The target is an ABC transporter domain-containing protein: MTITATSTSAPETERVEPEVLLDVRAISKSFGGRVVLNDMSMRVHAGEVVAFLGANGSGKSTTLRAVNGLIEADSGDIEITGVRLNEASSARKAEARRAAATVFQKIHLVPRRTALQNVCAGGFSRLPAWRSIPPLFGDELKEEAMACLERVGLADRAHDKAGSLSGGQQQRVAIARALCQRPRMILADEPVSALDPRAADDVMRLLRQLAVEEGLGVAAVLHQPQLARLYADRVIGLRDGHLVFDCPTAELDDTELAALYL

The starting nanobody, numbered sequentially along its chain, is: EVQLVESGGGVVQPGGSLRLSCAASGFTDPIFIMYWYRQAAGIERELIARIRTFGYEYYVDSVKGRFTISRDNSENTMYLQMNSLRAEDTGLYYCAALTLSPNPREFYRYWGQGTLVTVSS

Predicted structure:
Amino acid sequence: MTITATSTSAPETERVEPEVLLDVRAISKSFGGRVVLNDMSMRVHAGEVVAFLGANGSGKSTTLRAVNGLIEADSGDIEITGVRLNEASSARKAEARRAAATVFQKIHLVPRRTALQNVCAGGFSRLPAWRSIPPLFGDELKEEAMACLERVGLADRAHDKAGSLSGGQQQRVAIARALCQRPRMILADEPVSALDPRAADDVMRLLRQLAVEEGLGVAAVLHQPQLARLYADRVIGLRDGHLVFDCPTAELDDTELAALYL
Amino acid sequence: EVQLVESGGGVVQPGGSLRLSCAASGFTDPIFIMYWYRQAAGIERELIARIRTFGYEYYVDSVKGRFTISRDNSENTMYLQMNSLRAEDTGLYYCAALTLSPNPREFYRYWGQGTLVTVSS
Repeated sequence: MTITATSTSAPETERVEPEVLLDVRAISKSFGGRVVLNDMSMRVHAGEVVAFLGANGSGKSTTLRAVNGLIEADSGDIEITGVRLNEASSARKAEARRAAATVFQKIHLVPRRTALQNVCAGGFSRLPAWRSIPPLFGDELKEEAMACLERVGLADRAHDKAGSLSGGQQQRVAIARALCQRPRMILADEPVSALDPRAADDVMRLLRQLAVEEGLGVAAVLHQPQLARLYADRVIGLRDGHLVFDCPTAELDDTELAALYL
Repeated sequence: EVQLVESGGGVVQPGGSLRLSCAASGFTDPIFIMYWYRQAAGIERELIARIRTFGYEYYVDSVKGRFTISRDNSENTMYLQMNSLRAEDTGLYYCAALTLSPNPREFYRYWGQGTLVTVSS
């Protein structure tokens, strides 16, 4: 390291290797004898948007669900923010998984609660258990939740019931709820599949902005390769549980892309 | 033309307070993390606090509860409020900034020149 500051003029500058936020190493998963993931490896770095592409049943969503703990891989290892999940205590594992907030295709907002109330739920892990029961939220959490809504462009709708919002607006509220968890990365499982093209573009632009401006990692399962070309830094192609390619988006070959869907 | 300029250092008695500032200018890429590092005599620089664009502050244990980091994104300026200062807080305080160049995607860390904090009775 040659980064000793001097009393003279020009600032020291160094190229920094991006932090690895997620390291999935050789995970495999079967359900009832049907292999869904076979020796799957991948990484997500700080400030990086990674898109998973492939046909339905290729293992895209299963990979994200193994990371967030909705399923347990049969073999392999997962490391989140430096914590190896196979070796961690239950408490440390739960803490590491909170660093990876999930956004789902099916928006799980409480429709009769306001956008603000829904976003506050993202911060419940930082409260004593008794304060996690509405309406016992503290003013500090409400202020943070409002800031999260502002980041997704919905501060003006904070007091509207979630059910009165459009699907695209609801997904932005879900992203704000994820941000209120104070994550290092967002796992987006088909975040735009149920949205019209303009709303889908807006949500993907938002996820891109969060990666670039806040250094979050983003791993998104997408069905539309054009969205990956516009918004992802790297693309991961899966077919029948196998990694077919993992490359910078700029190097994505149309022939390889087409092969994912054969 | 990229600059990080620290200010606000000085001499203070134990238990006293100081507020450091770091003004960032000339950056064309987004600065998504700003840091305060401290270097005591004969020791390598150590991270003491960092802040992301929209908060998410981090502090090392030795300063937690005593120091508060904040950031004004409209002025590209970061602050460190240091309270209950101790002799071991003496050192040269450096501002640093982490940027992301999007094409190609590369991270750069920039350093300021430092501002001296002396805590002595």

Every judgment of binding here comes from a prediction about a computed structure, with nothing measured.

We begin with Arg105Tyr/Tyr108Gln, in the binder's CDR3 loop. Arg105 forms a salt bridge with target Glu48, touches Asp233 and hydrogen-bonds to the Ala46 backbone, while Tyr108 rests on target Thr13 and Arg15. The modelled interaction gets much weaker. The variant cannot be placed reliably, perhaps because it gives up a positive charge beside two acidic target residues, though either edit could be responsible.

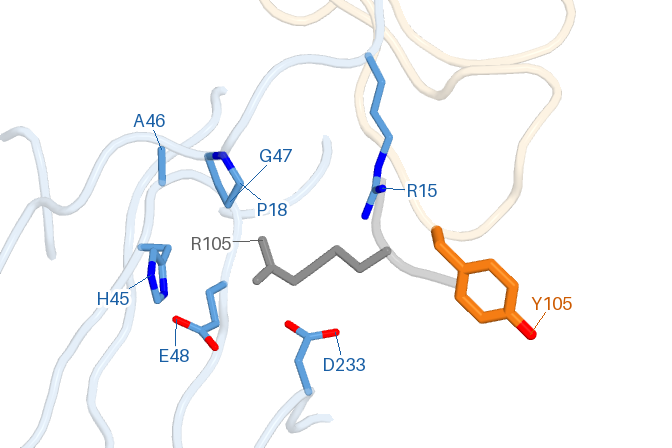
Arg105Tyr is overlaid on the starting pose near target Ala46, Glu48 and Asp233, with the old side chain gray, the new one orange and the target blue. Only one of the repeated predictions is pictured each time, with dashes for its possible hydrogen bonds; the text follows the consensus of the predictions, so the two can differ.

Next is Phe54Leu/Phe107Val. Phe54, in CDR2, lies against target Arg151 and Glu214; Phe107 touches target Val16 and Pro18 and pairs backbones with Val16. Predicted affinity is higher, and this becomes the working design. Leu54 now meets target Leu179 and Glu214, and Val107 keeps its predecessor's contacts. Smaller hydrophobic side chains seem sufficient at both sites.

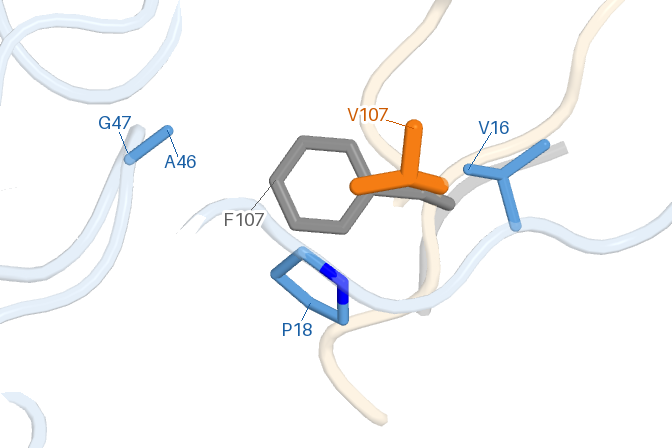
Phe107Val is shown beside target Val16 and Pro18.

Arg52Gly/Val107Phe restores the ring by target Val16 and Pro18 and removes a CDR2 arginine that leans on target Arg184 despite their like charges. It underperforms badly in silico, with no dependable binding geometry. Since the starting design accommodates Phe107, suspicion falls on glycine in this version of CDR2.

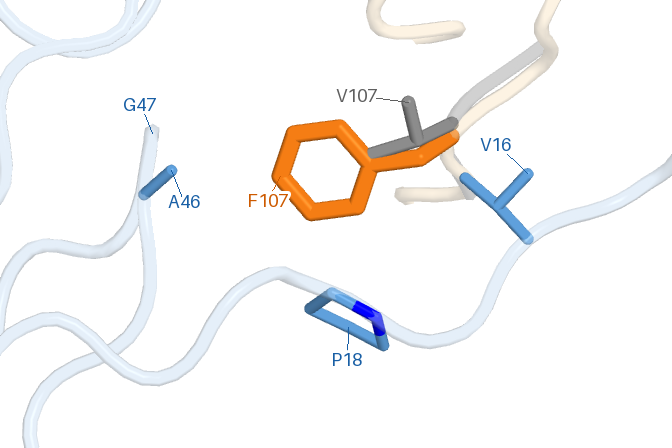
Val107Phe appears with target Val16, Pro18 and Ala46.

Arg52Gly/Val107Arg again removes the side chain facing target Arg184, this time placing a charge by target Val16 and Pro18. Predicted affinity is far lower, and the pose is uncertain. Arginine may suit that nonpolar patch poorly, but its effect cannot be separated from the glycine's.

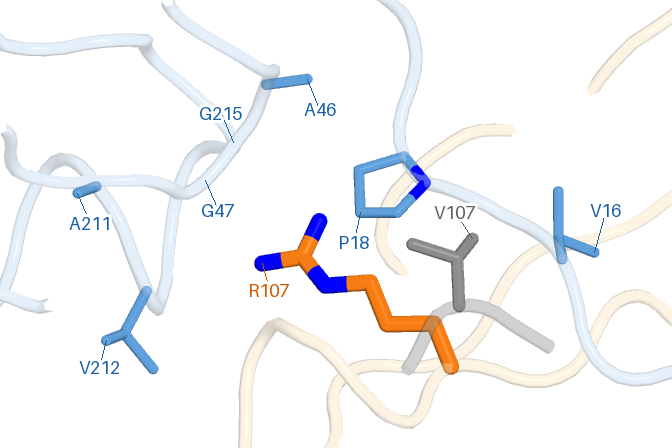
Val107Arg is drawn among target Val16, Pro18 and Val212.

Arg105Gly/Val107Arg combines the same valine replacement with removal of the side chain touching target Glu48. The modelled interaction gets far weaker, leaving no trustworthy contacts to inspect. Disturbing two neighbouring CDR3 footholds is a plausible cause.

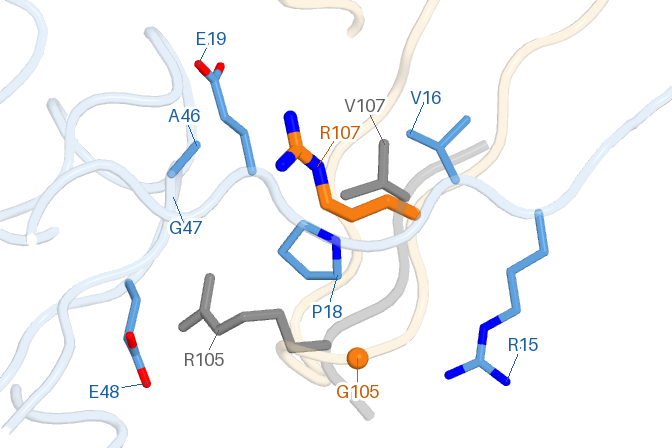
Arg105Gly/Val107Arg is shown with target Val16, Pro18 and Glu48.

Now consider Tyr58Glu/Leu100Ile. Tyr58 has no consistent partner, while Leu100, in CDR3, sits against target Gly47 and Val212. This variant outperforms the working design in silico and replaces it. Glu58 makes no lasting contact either, and Ile100 keeps only Val212. The binder shifts, however, so that its Arg52 hydrogen-bonds to the target's Pro183 backbone and its Tyr56 to target Glu144. The benefit may therefore be indirect.

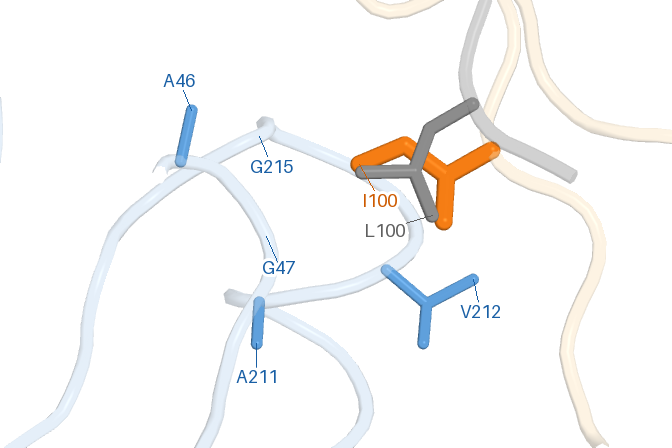
Leu100Ile appears near target Gly47 and Val212.

Arg52Gly/Val107Ile takes away the side chain bonded to target Pro183 and slightly enlarges the one on target Val16 and Pro18. Predicted affinity is much lower, and no convincing complex emerges. Valine to isoleucine is a mild change, so glycine is the likelier problem, possibly loosening CDR2 as it is currently arranged.

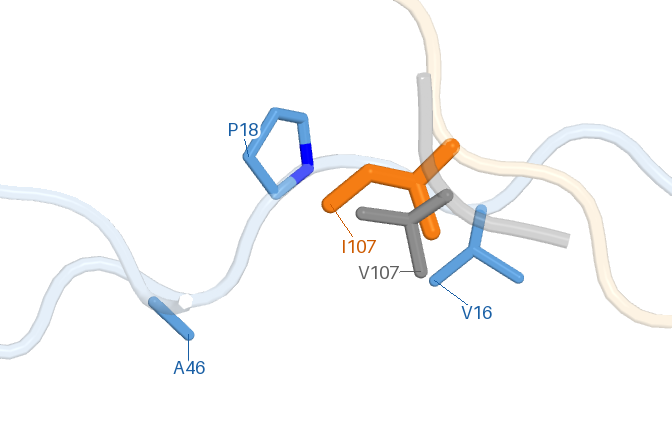
Val107Ile is drawn beside target Val16, Pro18 and Ala46.

In Leu54Gly/Tyr108Leu, the outgoing leucine touches target Ala147 and Leu179, and the tyrosine touches target Arg15. The variant underperforms in silico by a wide margin. Leu108 still reaches target Thr13 and Arg15, but Gly54 only grazes target Glu214, and binder Tyr56 loses its hold on target Glu144. Lost hydrophobic packing in CDR2 probably contributes.

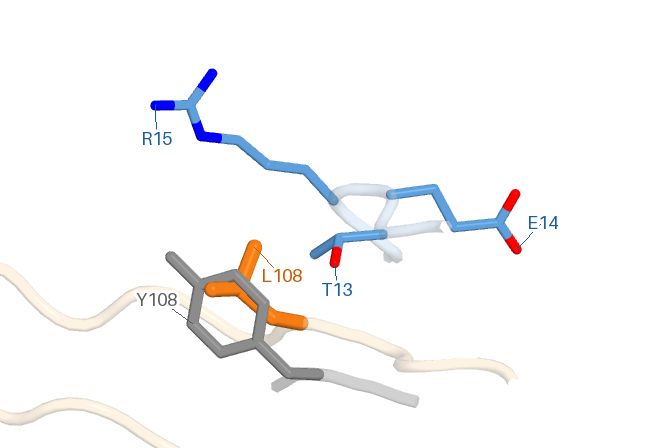
Tyr108Leu is shown with target Thr13, Glu14 and Arg15.

We turn to Ile31His/Tyr56Arg. Ile31, in CDR1, just brushes target Glu213. Tyr56 lies against target Glu144 and Arg182, hydrogen-bonding to Glu144 and the Leu179 backbone. The modelled interaction gets much weaker. Without a reliable pose the cause is unclear, though this combination may surrender the tyrosine's contacts without replacing them.

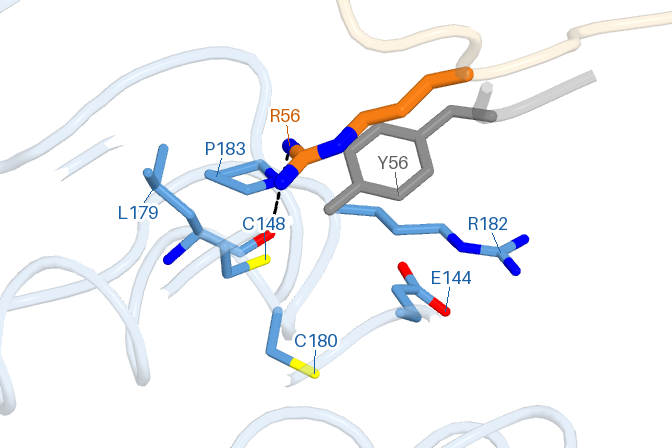
Tyr56Arg appears among target Glu144, Leu179 and Arg182.

Arg52Phe/Thr53Ser changes the arginine bonded to the target's Pro183 backbone and a threonine resting on target Glu214. Predicted affinity is lower. Phe52 settles against target Arg184, and Ser53 hydrogen-bonds to target Glu214 and the Glu213 backbone. Binder Tyr56, however, loses both its hydrogen bonds, which may outweigh those gains.

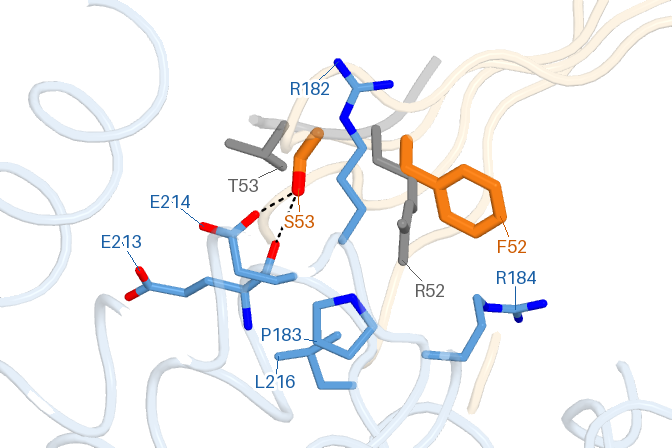
Arg52Phe/Thr53Ser is drawn with target Pro183, Arg184, Glu213 and Glu214.

Back in CDR3, Leu98Glu/Tyr108Trp replaces a leucine with no stable contact and the tyrosine on target Arg15. The modelled interaction gets stronger, and both edits enter the working design. Trp108 spreads across target Thr13, Glu14 and Arg15, whereas Glu98 scarcely reaches target Val16. The broader ring is the likelier contributor, though it is not tested alone. The gain comes even as binder Arg109 loses its salt bridge to target Glu14.

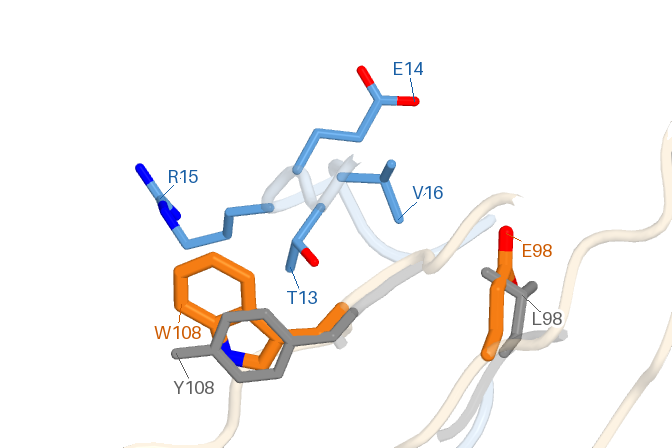
Leu98Glu/Tyr108Trp is shown along target Thr13 to Val16.

Arg52Leu/Trp108Tyr alters the arginine bonded to target Pro183 and shrinks the ring covering target Thr13 to Arg15. In silico, it underperforms. Leu52 touches target Arg184, Tyr108 misses target Glu14, and binder Tyr56 loses target Leu179 and Arg182. As with phenylalanine, a hydrophobic residue at 52 appears to unsettle Tyr56.

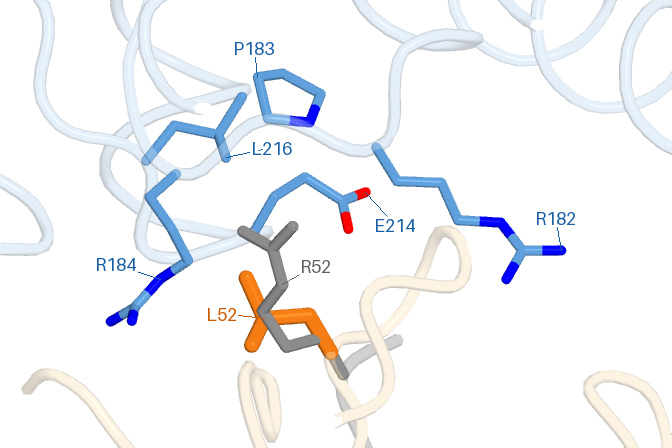
Arg52Leu appears beside target Arg182, Pro183 and Arg184.

Tyr56Asp/Trp108Asp exchanges two aromatic residues for short acids. The tyrosine contacts target Glu144, Leu179 and Arg182, and the tryptophan covers target Thr13 to Arg15. Predicted affinity comes out lower. Asp56 finds no regular partner, while Asp108 forms a salt bridge with target Arg15. Charge pairing apparently fails to repay the lost aromatic surface.

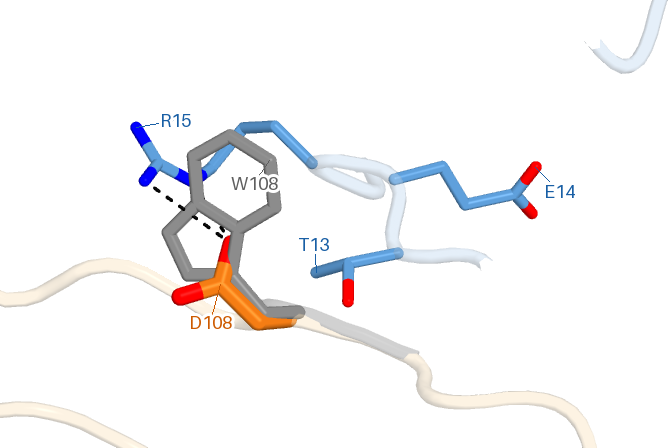
Trp108Asp is drawn with target Thr13, Glu14 and Arg15.

Next comes Ile100Leu/Arg109Ile/Tyr110Arg. The old side chains touch target Val212, Val16 and Thr13, respectively, and Arg109 pairs backbones with target Glu14. The modelled interaction gets far weaker. Yet all those contacts survive, Leu100 adds target Gly47, and Arg110 hydrogen-bonds to target Thr13. Binder Trp111 does lose a hydrogen bond to target Glu14, but the contacts do not explain so large a drop.

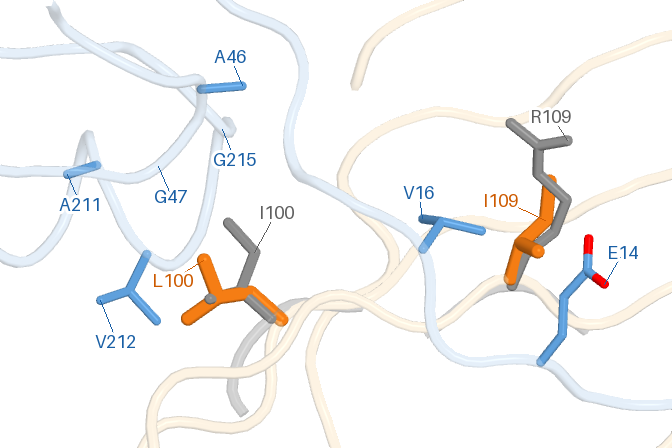
Ile100Leu/Arg109Ile is shown near target Glu14, Val16, Gly47 and Val212.

Arg52Gly/Thr53Ser/Tyr56Arg changes three CDR2 residues that hydrogen-bond to the target backbone, at Pro183, Glu213 and Leu179, respectively. Predicted affinity is higher, making this the working design. Gly52 has no persistent contact, and Ser53 hydrogen-bonds to target Glu214. Arg56 bonds to the backbones of target Glu95 and Arg182 and lies against Ala99 and Arg184, while binder Leu54 gains target Pro183 and Leu216.

Each of these edits has appeared in a variant that underperforms in silico, so context seems decisive. Perhaps removing Arg52 frees room and relieves repulsion for an arginine at 56, which then supplies new anchors.

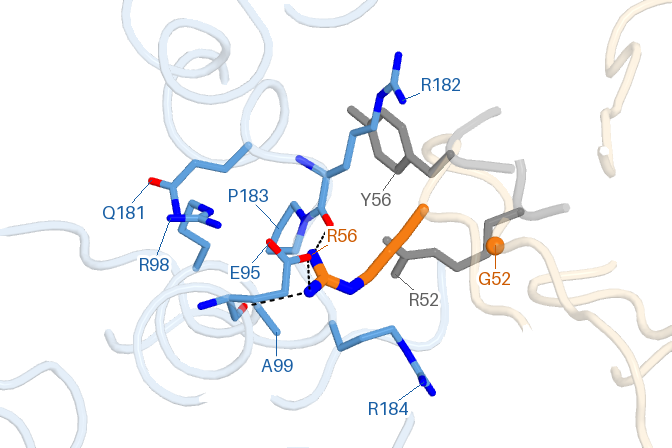
Arg52Gly/Tyr56Arg appears with target Glu95, Ala99, Arg182 and Arg184.

In Ile33Leu/Glu98Lys/Trp108Tyr, the first two outgoing residues lightly touch target Arg184 and Val16, respectively, and the tryptophan spans target Thr13 to Arg15. The variant underperforms heavily in silico. The binder shifts: Leu33 meets target Arg184, Lys98 only skims target Val16, and Tyr108 retains just target Arg15. Binder Arg56 also loses its bond to target Arg182. The smaller ring and the charge reversal could both contribute.

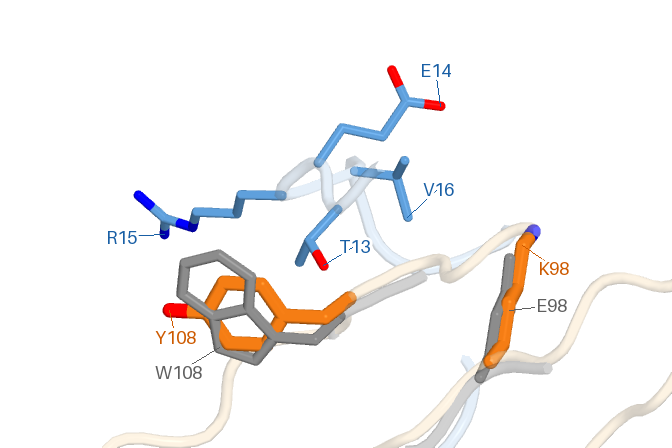
Glu98Lys/Trp108Tyr is drawn along target Thr13 to Val16.

The best design overall thus carries Arg52Gly/Thr53Ser/Phe54Leu/Tyr56Arg/Tyr58Glu/Leu98Glu/Leu100Ile/Phe107Val/Tyr108Trp. Its interface is confidently modelled, and its predicted affinity is far higher than at the start.

Its sequence is: EVQLVESGGGVVQPGGSLRLSCAASGFTDPIFIMYWYRQAAGIERELIARIGSLGREEYVDSVKGRFTISRDNSENTMYLQMNSLRAEDTGLYYCAAETISPNPREVWRYWGQGTLVTVSS

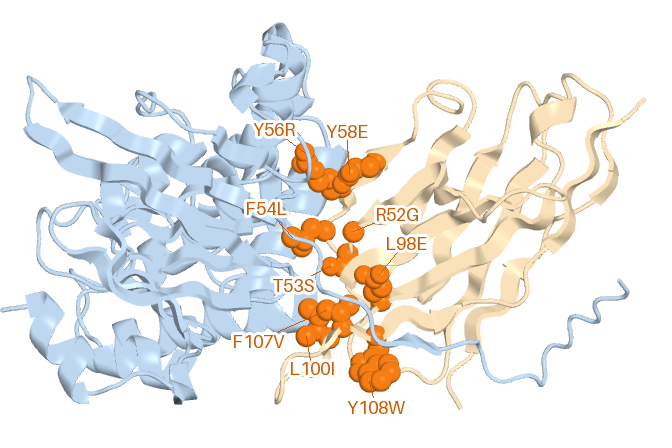
The whole final complex shows the target in pale blue and the binder in pale orange, with side chains that differ from the start as orange spheres.

So what does this target want? The predictions favor a binder whose backbone at 107, 109 and 111 pairs with target Val16, Glu14 and Glu12. Along that stretch they favor a compact hydrophobic residue at 107 and a broad aromatic ring at 108, with Tyr110 retained against target Thr13. Complementary charges sit nearby: binder Arg105 meets target Glu48, and binder Glu106 meets target Arg15.

In CDR2, they favor leucine at 54 against target Pro183 and Leu216, plus a set of residues that appear to work together: glycine at 52, a small hydroxyl side chain at 53 for target Glu214, and arginine at 56 reaching the target backbone. Binder Phe32 adds packing on target Glu214 and Gly215, and binder Arg50 pairs with target Glu19.

Because the edits come in groups, the cautions are tentative. The predictions argue against replacing Arg105, putting arginine at 107, shrinking the ring at 108, stripping 54 to glycine, or changing 52 or 56 without the accompanying CDR2 edits.